The target is a Roadblock/LAMTOR2 domain-containing protein from an unclassified Amoebophrya.

Target sequence: MTDIFTYMDKLVAETDGLRSIAVADRDGVAVLRAPQAANLQMSDLQSEQILTTIFSLTTDQTTKVKLLGNCRSICLMHDDATVLQGNFGPLVITLNAQRQCHIAELTEVLQDLKEVLSQAKEVIAREIDNW

Starting nanobody, numbered sequentially along the chain: QVQLVESGGGLVQAGGSLKVSCAASGRSVDDYNLAWFRQAPGKEREFVSGILLRELILYADSVKGRFTISRDNTKNTVSLQMDSLKPEDTAVYYCAATSLERQRYRRPDAYDYWGQGTQVTVSS

Predicted starting complex, target first:
Amino acid sequence: MTDIFTYMDKLVAETDGLRSIAVADRDGVAVLRAPQAANLQMSDLQSEQILTTIFSLTTDQTTKVKLLGNCRSICLMHDDATVLQGNFGPLVITLNAQRQCHIAELTEVLQDLKEVLSQAKEVIAREIDNW
Amino acid sequence: QVQLVESGGGLVQAGGSLKVSCAASGRSVDDYNLAWFRQAPGKEREFVSGILLRELILYADSVKGRFTISRDNTKNTVSLQMDSLKPEDTAVYYCAATSLERQRYRRPDAYDYWGQGTQVTVSS
Repeated sequence: MTDIFTYMDKLVAETDGLRSIAVADRDGVAVLRAPQAANLQMSDLQSEQILTTIFSLTTDQTTKVKLLGNCRSICLMHDDATVLQGNFGPLVITLNAQRQCHIAELTEVLQDLKEVLSQAKEVIAREIDNW
Repeated sequence: QVQLVESGGGLVQAGGSLKVSCAASGRSVDDYNLAWFRQAPGKEREFVSGILLRELILYADSVKGRFTISRDNTKNTVSLQMDSLKPEDTAVYYCAATSLERQRYRRPDAYDYWGQGTQVTVSS
């Protein structure tokens, strides 16, 4: 039986510079995470929650620029990381990558991931009651 | 090492149906991530449909609802049923395979094994 978690783990492993993927609800609680088997520290969980909140707040504000339409994704370029975020329905996808990872690479990963996750939409909807 | 041979291409009227098949030899199709790509004249190869990790079925947006990919482990084949064909579906259709470790399924360069292609022509 093929597993969405297996897909995500292999995608992280295949993509040079990609450290992790988190798919989180509006409260920043991960529904899916890769690598699946990682022993997460509390600081890792806090970072995931903070990044999800940043995406929600930022997209709420940037969408107010009426002529631009809806904000579809955010790229955060930090000293030691490049973070790309996007929507998947009511969920937020966060790609956490090394500083030098190209945005174009992460954009392709995000697009591919959204398509694969759409295959498991019913399973994901059960993890969040009001999808 | 797996060898792939496509068949079933041809000429069909718009709105018609056609099935292309890919026969594999040397190894089981079940050992690979599988895809159909197509290439229209003057364009790059583009992803059409695939089967990842034996179970995850994917379609390009342009073919969703019209095309159906399937695999037959007994015949060691992968097939693409194409319904409601449009002139823009005219292309050479290629069967491709790669390791179960490769998940960048839209990239032609992710695939190690390719068939020779089969021509599908949809007349208006």

The structures here, and the verdicts on whether each change raised, lowered or preserved binding, were all computed, not measured.

When glutamate took the place of Arg102 in the starting nanobody, the first working design, binding to the target was predicted to be much weaker. Arg102 sits in CDR3, where it packed against the target's Glu14 and formed a salt bridge with it. The model gave no reliable placement for the variant, so its new contacts are unknown. The likely reason is charge: the mutation swapped an attraction to Glu14 for a repulsion. Arg102 stayed.

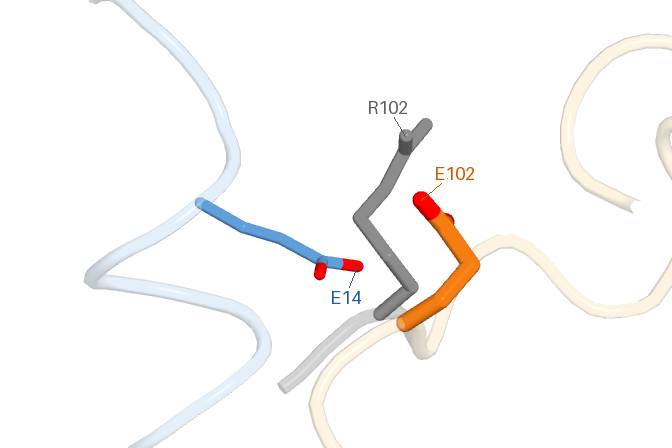
Glutamate in place of the binder's Arg102, with the old side chain in gray, the new one in orange and the target's Glu14 in blue. Dashes in these pictures mark polar contacts in a single prediction; the text counts only contacts that most of the models share.

Histidine in place of Leu52, together with tyrosine in place of Gln103 — call: much worse, as modelled. Leu52, in CDR2, had packed on the target's Tyr7. Gln103, in CDR3, had packed on the target's Tyr7, Lys10 and Leu11, while its backbone hydrogen-bonded to Glu14. No trustworthy interface came out for the pair. Histidine is more polar than leucine and tyrosine is bulkier than glutamine, so either could have disturbed this patch, but the variant couldn't separate them. Neither was carried forward.

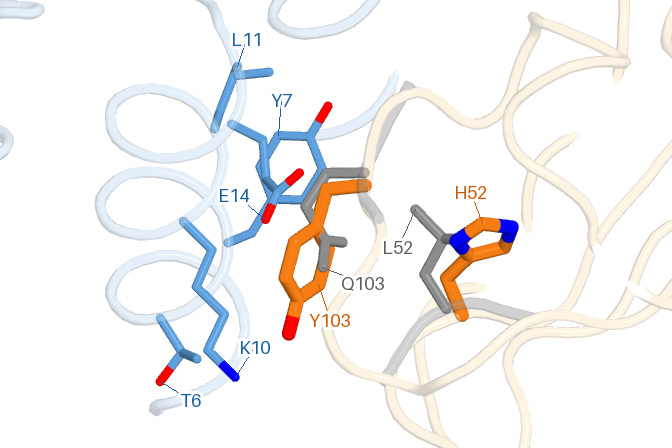
Histidine in place of Leu52 and tyrosine in place of Gln103 on the binder, with the target's Thr6, Tyr7, Lys10, Leu11 and Glu14.

As long as valine replaced Leu52 and isoleucine replaced Leu56, the binder was expected to underperform the working design, though by less than the two variants before it. Both positions are in CDR2, and both leucines had packed on the target's Tyr7. In the new model, Val52 made no lasting contact with the target, while Ile56 turned to the target's Val116 and Gln119. Nearby, Leu53 lost its packing on the target's Thr6 and Lys10, and Leu58 lost Val116. Some CDR3 residues picked up contacts, evidently not enough to compensate. Valine's shorter side chain may explain the lost contact at 52, but the two mutations came as a pair, so the blame can't be assigned. The working design kept both leucines.

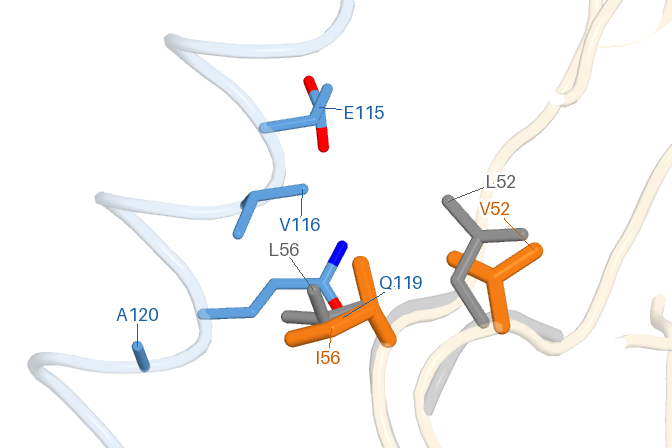
Valine in place of Leu52 and isoleucine in place of Leu56, with the old binder laid onto the new pose and the target's Glu115, Val116, Gln119 and Ala120 shown.

Given arginine in place of Leu100 and asparagine in place of Arg102, the variant was expected to fall far short of the working design in binding the target. Both are CDR3 positions. Leu100 had only grazed the target's Lys10, whereas Arg102 held its packing and salt bridge with the target's Glu14. The new arrangement couldn't be modelled with confidence. Asparagine carries no charge to pair with Glu14, and Arg100 would have brought a positive charge near Lys10. Either could have hurt, and this variant doesn't say which did. Both mutations were dropped.

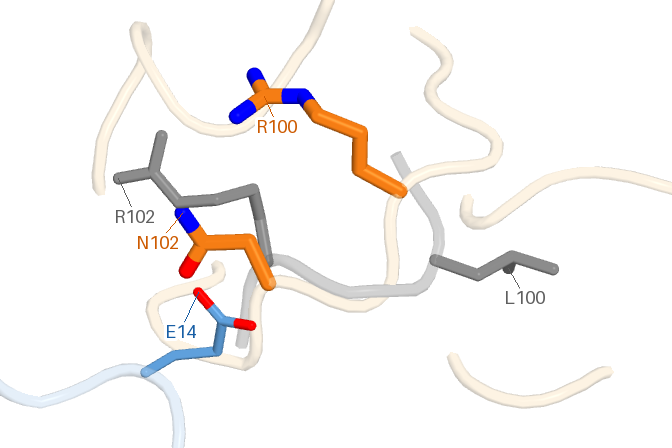
Arginine in place of Leu100 and asparagine in place of Arg102 on the binder, with the target's Glu14.

Here's my read on phenylalanine in place of Leu53: probably a large loss in predicted affinity. Leu53, in CDR2, had packed against three target residues at once: Thr6, Tyr7 and Lys10. The model found no dependable home for the phenylalanine. Since the mutation kept the position hydrophobic, greasiness alone evidently wasn't enough; the larger, rigid ring may simply have been too big for a spot that suited leucine. Leu53 was retained.

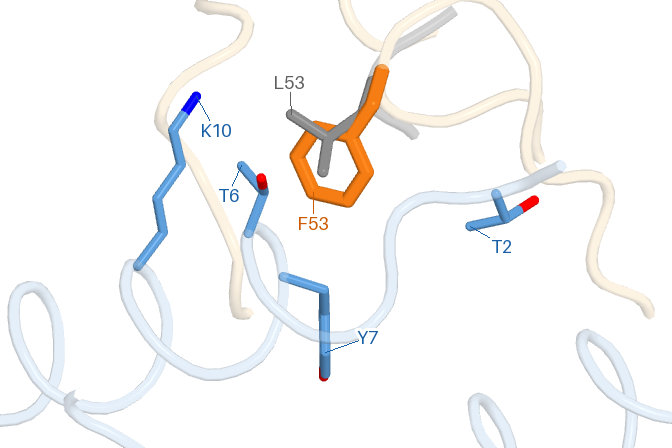
Phenylalanine in place of the binder's Leu53, with the target's Thr2, Thr6, Tyr7 and Lys10.

When arginine replaced Tyr105 in the working design, binding to the target was predicted to be severely weakened. Tyr105 is in CDR3 and had packed on the target's Asp112. On paper, a positive charge near an aspartate sounds attractive, yet the variant's interface wasn't predicted with any confidence. My inference is that the aromatic ring mattered here, and that a possible new charge pair didn't make up for losing it. The tyrosine stayed.

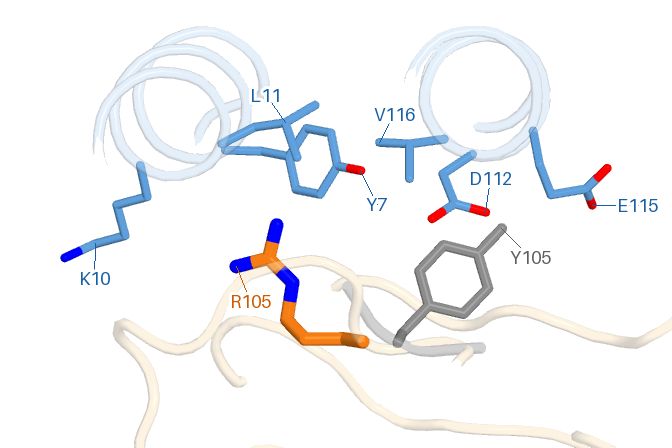
Arginine in place of the binder's Tyr105, with the variant laid onto the earlier design's pose and the target's Tyr7, Lys10, Leu11, Asp112, Glu115 and Val116 shown.

Glycine in place of Arg104 — call: much worse, by prediction. This CDR3 arginine was the busiest residue on the binder. It made salt bridges with the target's Glu105, Glu108 and Asp112, packed on Glu14 and Val109, and hydrogen-bonded to Glu14 through its backbone. The variant had no credible modelled interface to compare. Glycine has no side chain to carry charge or to pack, which probably accounts for the loss. Arg104 remained in the working design.

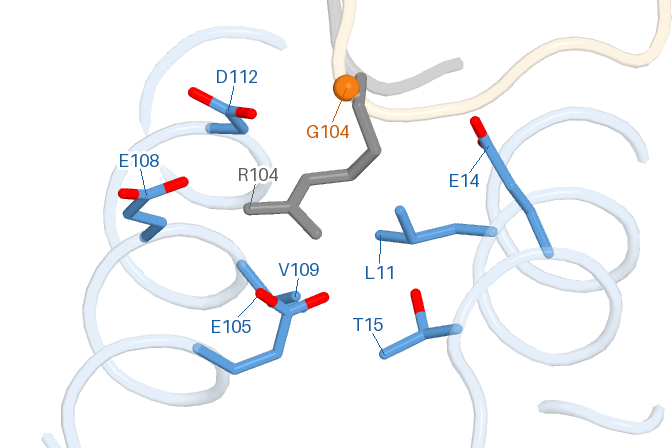
Glycine in place of the binder's Arg104, with the variant laid onto the earlier design's pose and the target's Leu11, Glu14, Thr15, Glu105, Glu108, Val109 and Asp112 shown.

As long as glycine stood in for Glu101, the binder was expected to underperform the working design by a wide margin. Glu101, also in CDR3, had formed a salt bridge with the target's Lys10. Glycine can't make one, and the model no longer settled on a clear binding arrangement. The missing negative charge is the simplest explanation, although glycine also makes a loop more flexible. Glu101 was kept.

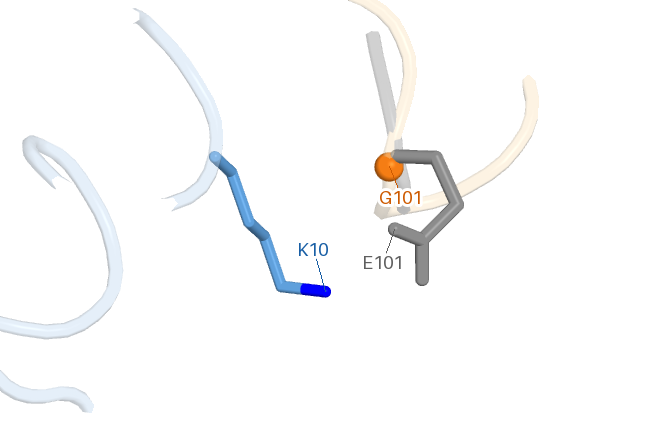
Glycine in place of the binder's Glu101, with the variant laid onto the earlier design's pose and the target's Lys10 shown.

Given glutamate in place of Tyr105, the variant was expected to fall far short of the working design in binding the target. This was the CDR3 tyrosine that packed on the target's Asp112. Again, no firm contacts could be read from the variant's model. Glutamate removed the ring and set a negative charge near an aspartate, so repulsion may have added to the damage. With arginine having failed here too, losing the ring is the explanation that covers both. Tyr105 stayed.

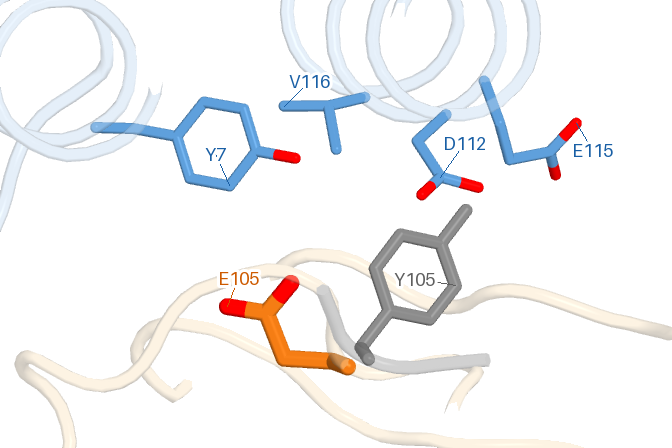
Glutamate in place of the binder's Tyr105, with the target's Tyr7, Asp112, Glu115 and Val116.

Here's my read on isoleucine in place of Leu56 plus phenylalanine in place of Tyr59: probably a gain in affinity, as computed. Both sit in CDR2. Leu56 had packed on the target's Tyr7, and Ile56 packed on the target's Val116 instead, one hydrophobic side chain against another. Residue 59 only brushed the target's Glu115, both before and after. The shift at 56 is the visible change, but the two mutations weren't tested apart. Ile56 had also appeared in the weaker variant with Val52, so it evidently wasn't sufficient by itself to guarantee a gain. Both mutations joined the working design.

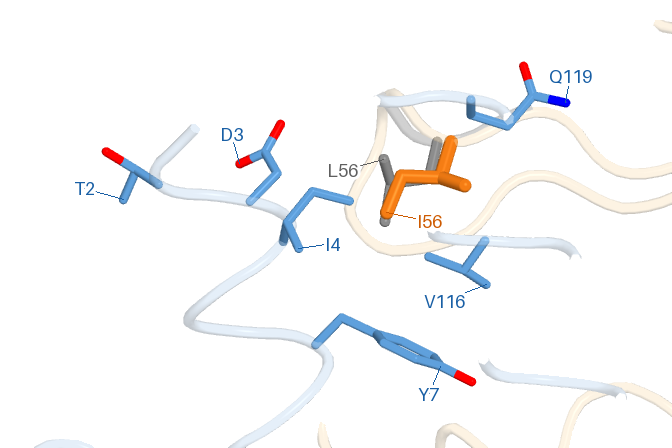
Isoleucine in place of the binder's Leu56, with the target's Thr2, Asp3, Ile4, Tyr7, Val116 and Gln119.

When asparagine replaced Tyr105 in this updated design, binding to the target was predicted to be greatly weakened. The tyrosine was still packing on the target's Asp112, and its replacement left the model without a convincing interface. Asparagine is uncharged, so charge repulsion can't be the whole story at this position. A positive, a negative and a neutral polar side chain had now all failed, and what they share is the absence of an aromatic ring. Tyr105 was retained.

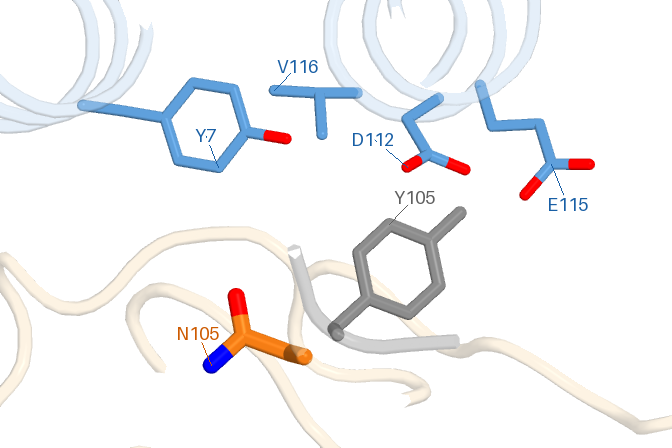
Asparagine in place of the binder's Tyr105, with the target's Tyr7, Asp112, Glu115 and Val116.

Alanine in place of Arg104 — call: much worse, as modelled. In the working design, Arg104 still had its salt bridges with the target's Glu105, Glu108 and Asp112, its packing on Glu14 and its backbone hydrogen bond to Glu14. The variant's own contacts couldn't be resolved. Alanine is less flexible than glycine but equally uncharged, so this result points more firmly to the long, positive side chain as the thing that mattered. Arginine stayed at 104.

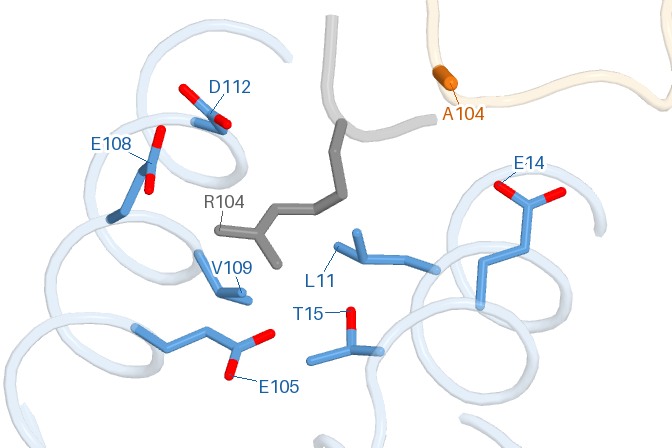
Alanine in place of the binder's Arg104, with the target's Leu11, Glu14, Thr15, Glu105, Glu108, Val109 and Asp112.

As long as lysine replaced Ile56 and tyrosine replaced Arg107, the binder was expected to underperform the working design badly. Ile56, in CDR2, had packed on the target's Val116. Arg107, in CDR3, had formed a salt bridge with the target's Glu105 and packed on Glu108. No reliable picture of the altered interface emerged. The variant put a charge where a hydrophobic contact had been and removed a charge facing acidic residues. Both are plausible costs, but they can't be told apart. Neither mutation was kept.

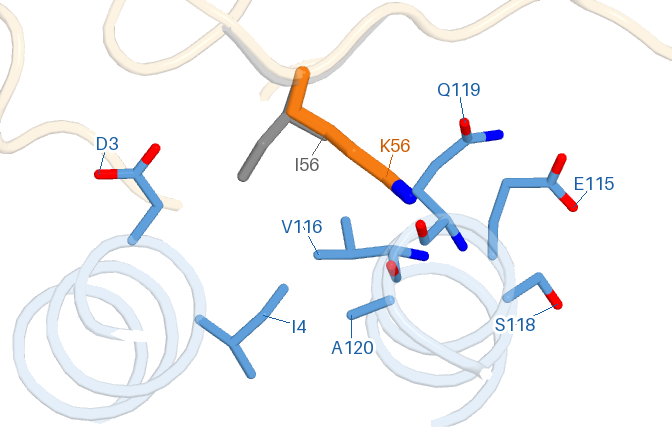
Lysine in place of the binder's Ile56, with the variant laid onto the earlier design's pose and the target's Asp3, Ile4, Glu115, Val116, Ser118, Gln119 and Ala120 shown.

Given threonine in place of Glu55, the variant was expected to surpass the working design in binding the target. Glu55, in CDR2, had packed on the target's Asp3 despite both being negatively charged. Thr55 kept the packing and added a hydrogen bond to Asp3. Relief from that like-charge clash, plus the new bond, is a reasonable explanation. Thr55 was carried forward.

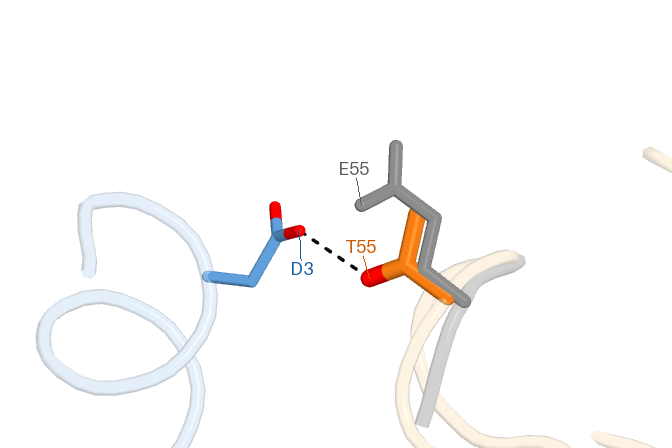
Threonine in place of the binder's Glu55, with the target's Asp3.

Here's my read on valine in place of Gln103: probably a gain in predicted affinity. Val103 kept everything the glutamine had in CDR3: packing on the target's Tyr7, Lys10 and Leu11, and the backbone hydrogen bond to Glu14. Next door, Arg104 gained a hydrogen bond to the target's Thr15 and lost its packing on Val109. Since the direct contacts were unchanged in kind, they don't fully explain the gain; a hydrophobic side chain may simply suit the surface by Tyr7 and Leu11 better. Val103 entered the working design.

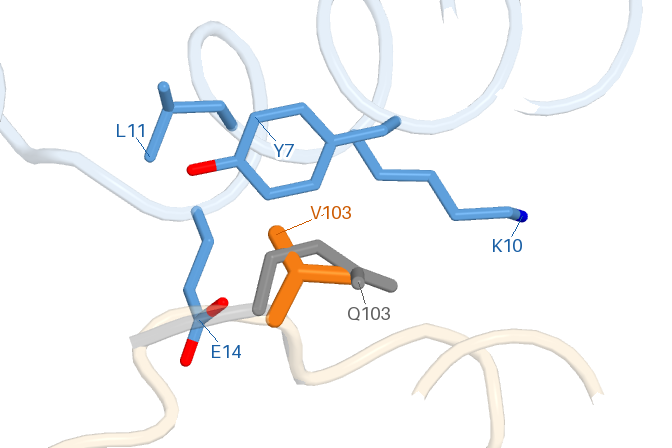
Valine in place of the binder's Gln103, with the target's Tyr7, Lys10, Leu11 and Glu14.

That variant was the best overall, predicted to bind far better than the starting nanobody, with a confidently modelled interface. It carries Thr55, Ile56, Phe59 and Val103.

Best design: QVQLVESGGGLVQAGGSLKVSCAASGRSVDDYNLAWFRQAPGKEREFVSGILLRTIILFADSVKGRFTISRDNTKNTVSLQMDSLKPEDTAVYYCAATSLERVRYRRPDAYDYWGQGTQVTVSS

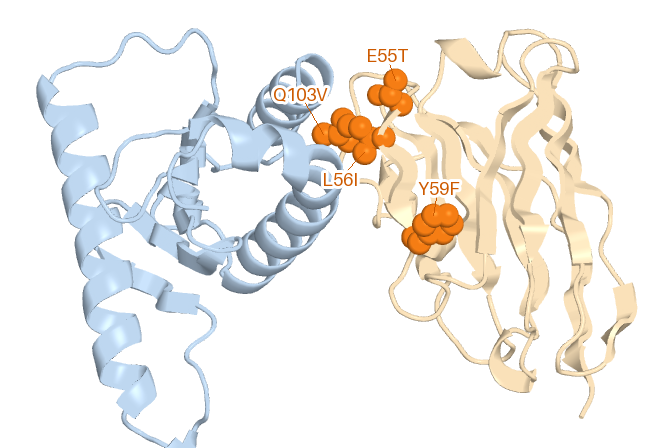
The whole final complex, with the target in pale blue, the binder in pale orange and the side chains that differ from the start as orange spheres.

So what does this target want from a binder? The predictions favor a positively charged CDR3 set against its acidic residues. Arg104 mattered most clearly: it reached the target's Glu105 and Glu108, and neither glycine nor alanine could stand in. Arg102 should stay positive to pair with Glu14; reversing its charge alone was heavily penalized. Arg106 and Arg107 also formed salt bridges, with Asp112 and Glu105 respectively, but 106 was never tested and 107 was changed only alongside another mutation. Glu101 is the useful exception, a negative side chain matched to the target's Lys10.

Between those charges, position 105 favors tyrosine over any of the three polar or charged replacements tried. Position 103 did well with a modest hydrophobic residue, while tyrosine there was tried only in a losing pair.

In CDR2, the predictions favor hydrophobic side chains of the right size. Leucine at 53 beat phenylalanine, and leucine at 52 looks worth keeping, though both of its replacements were tested in company. Isoleucine at 56 can work against Val116, but its record depends on its partners. At 55, a small polar residue suits Asp3 better than an acid does.

What to avoid, then, is negative charge facing the target's acidic residues, loss of the arginines that pair with them, and extra bulk at 53. One mismatch remains: the binder's Asp61 still sits near the target's Glu115, and no variant tested a change there.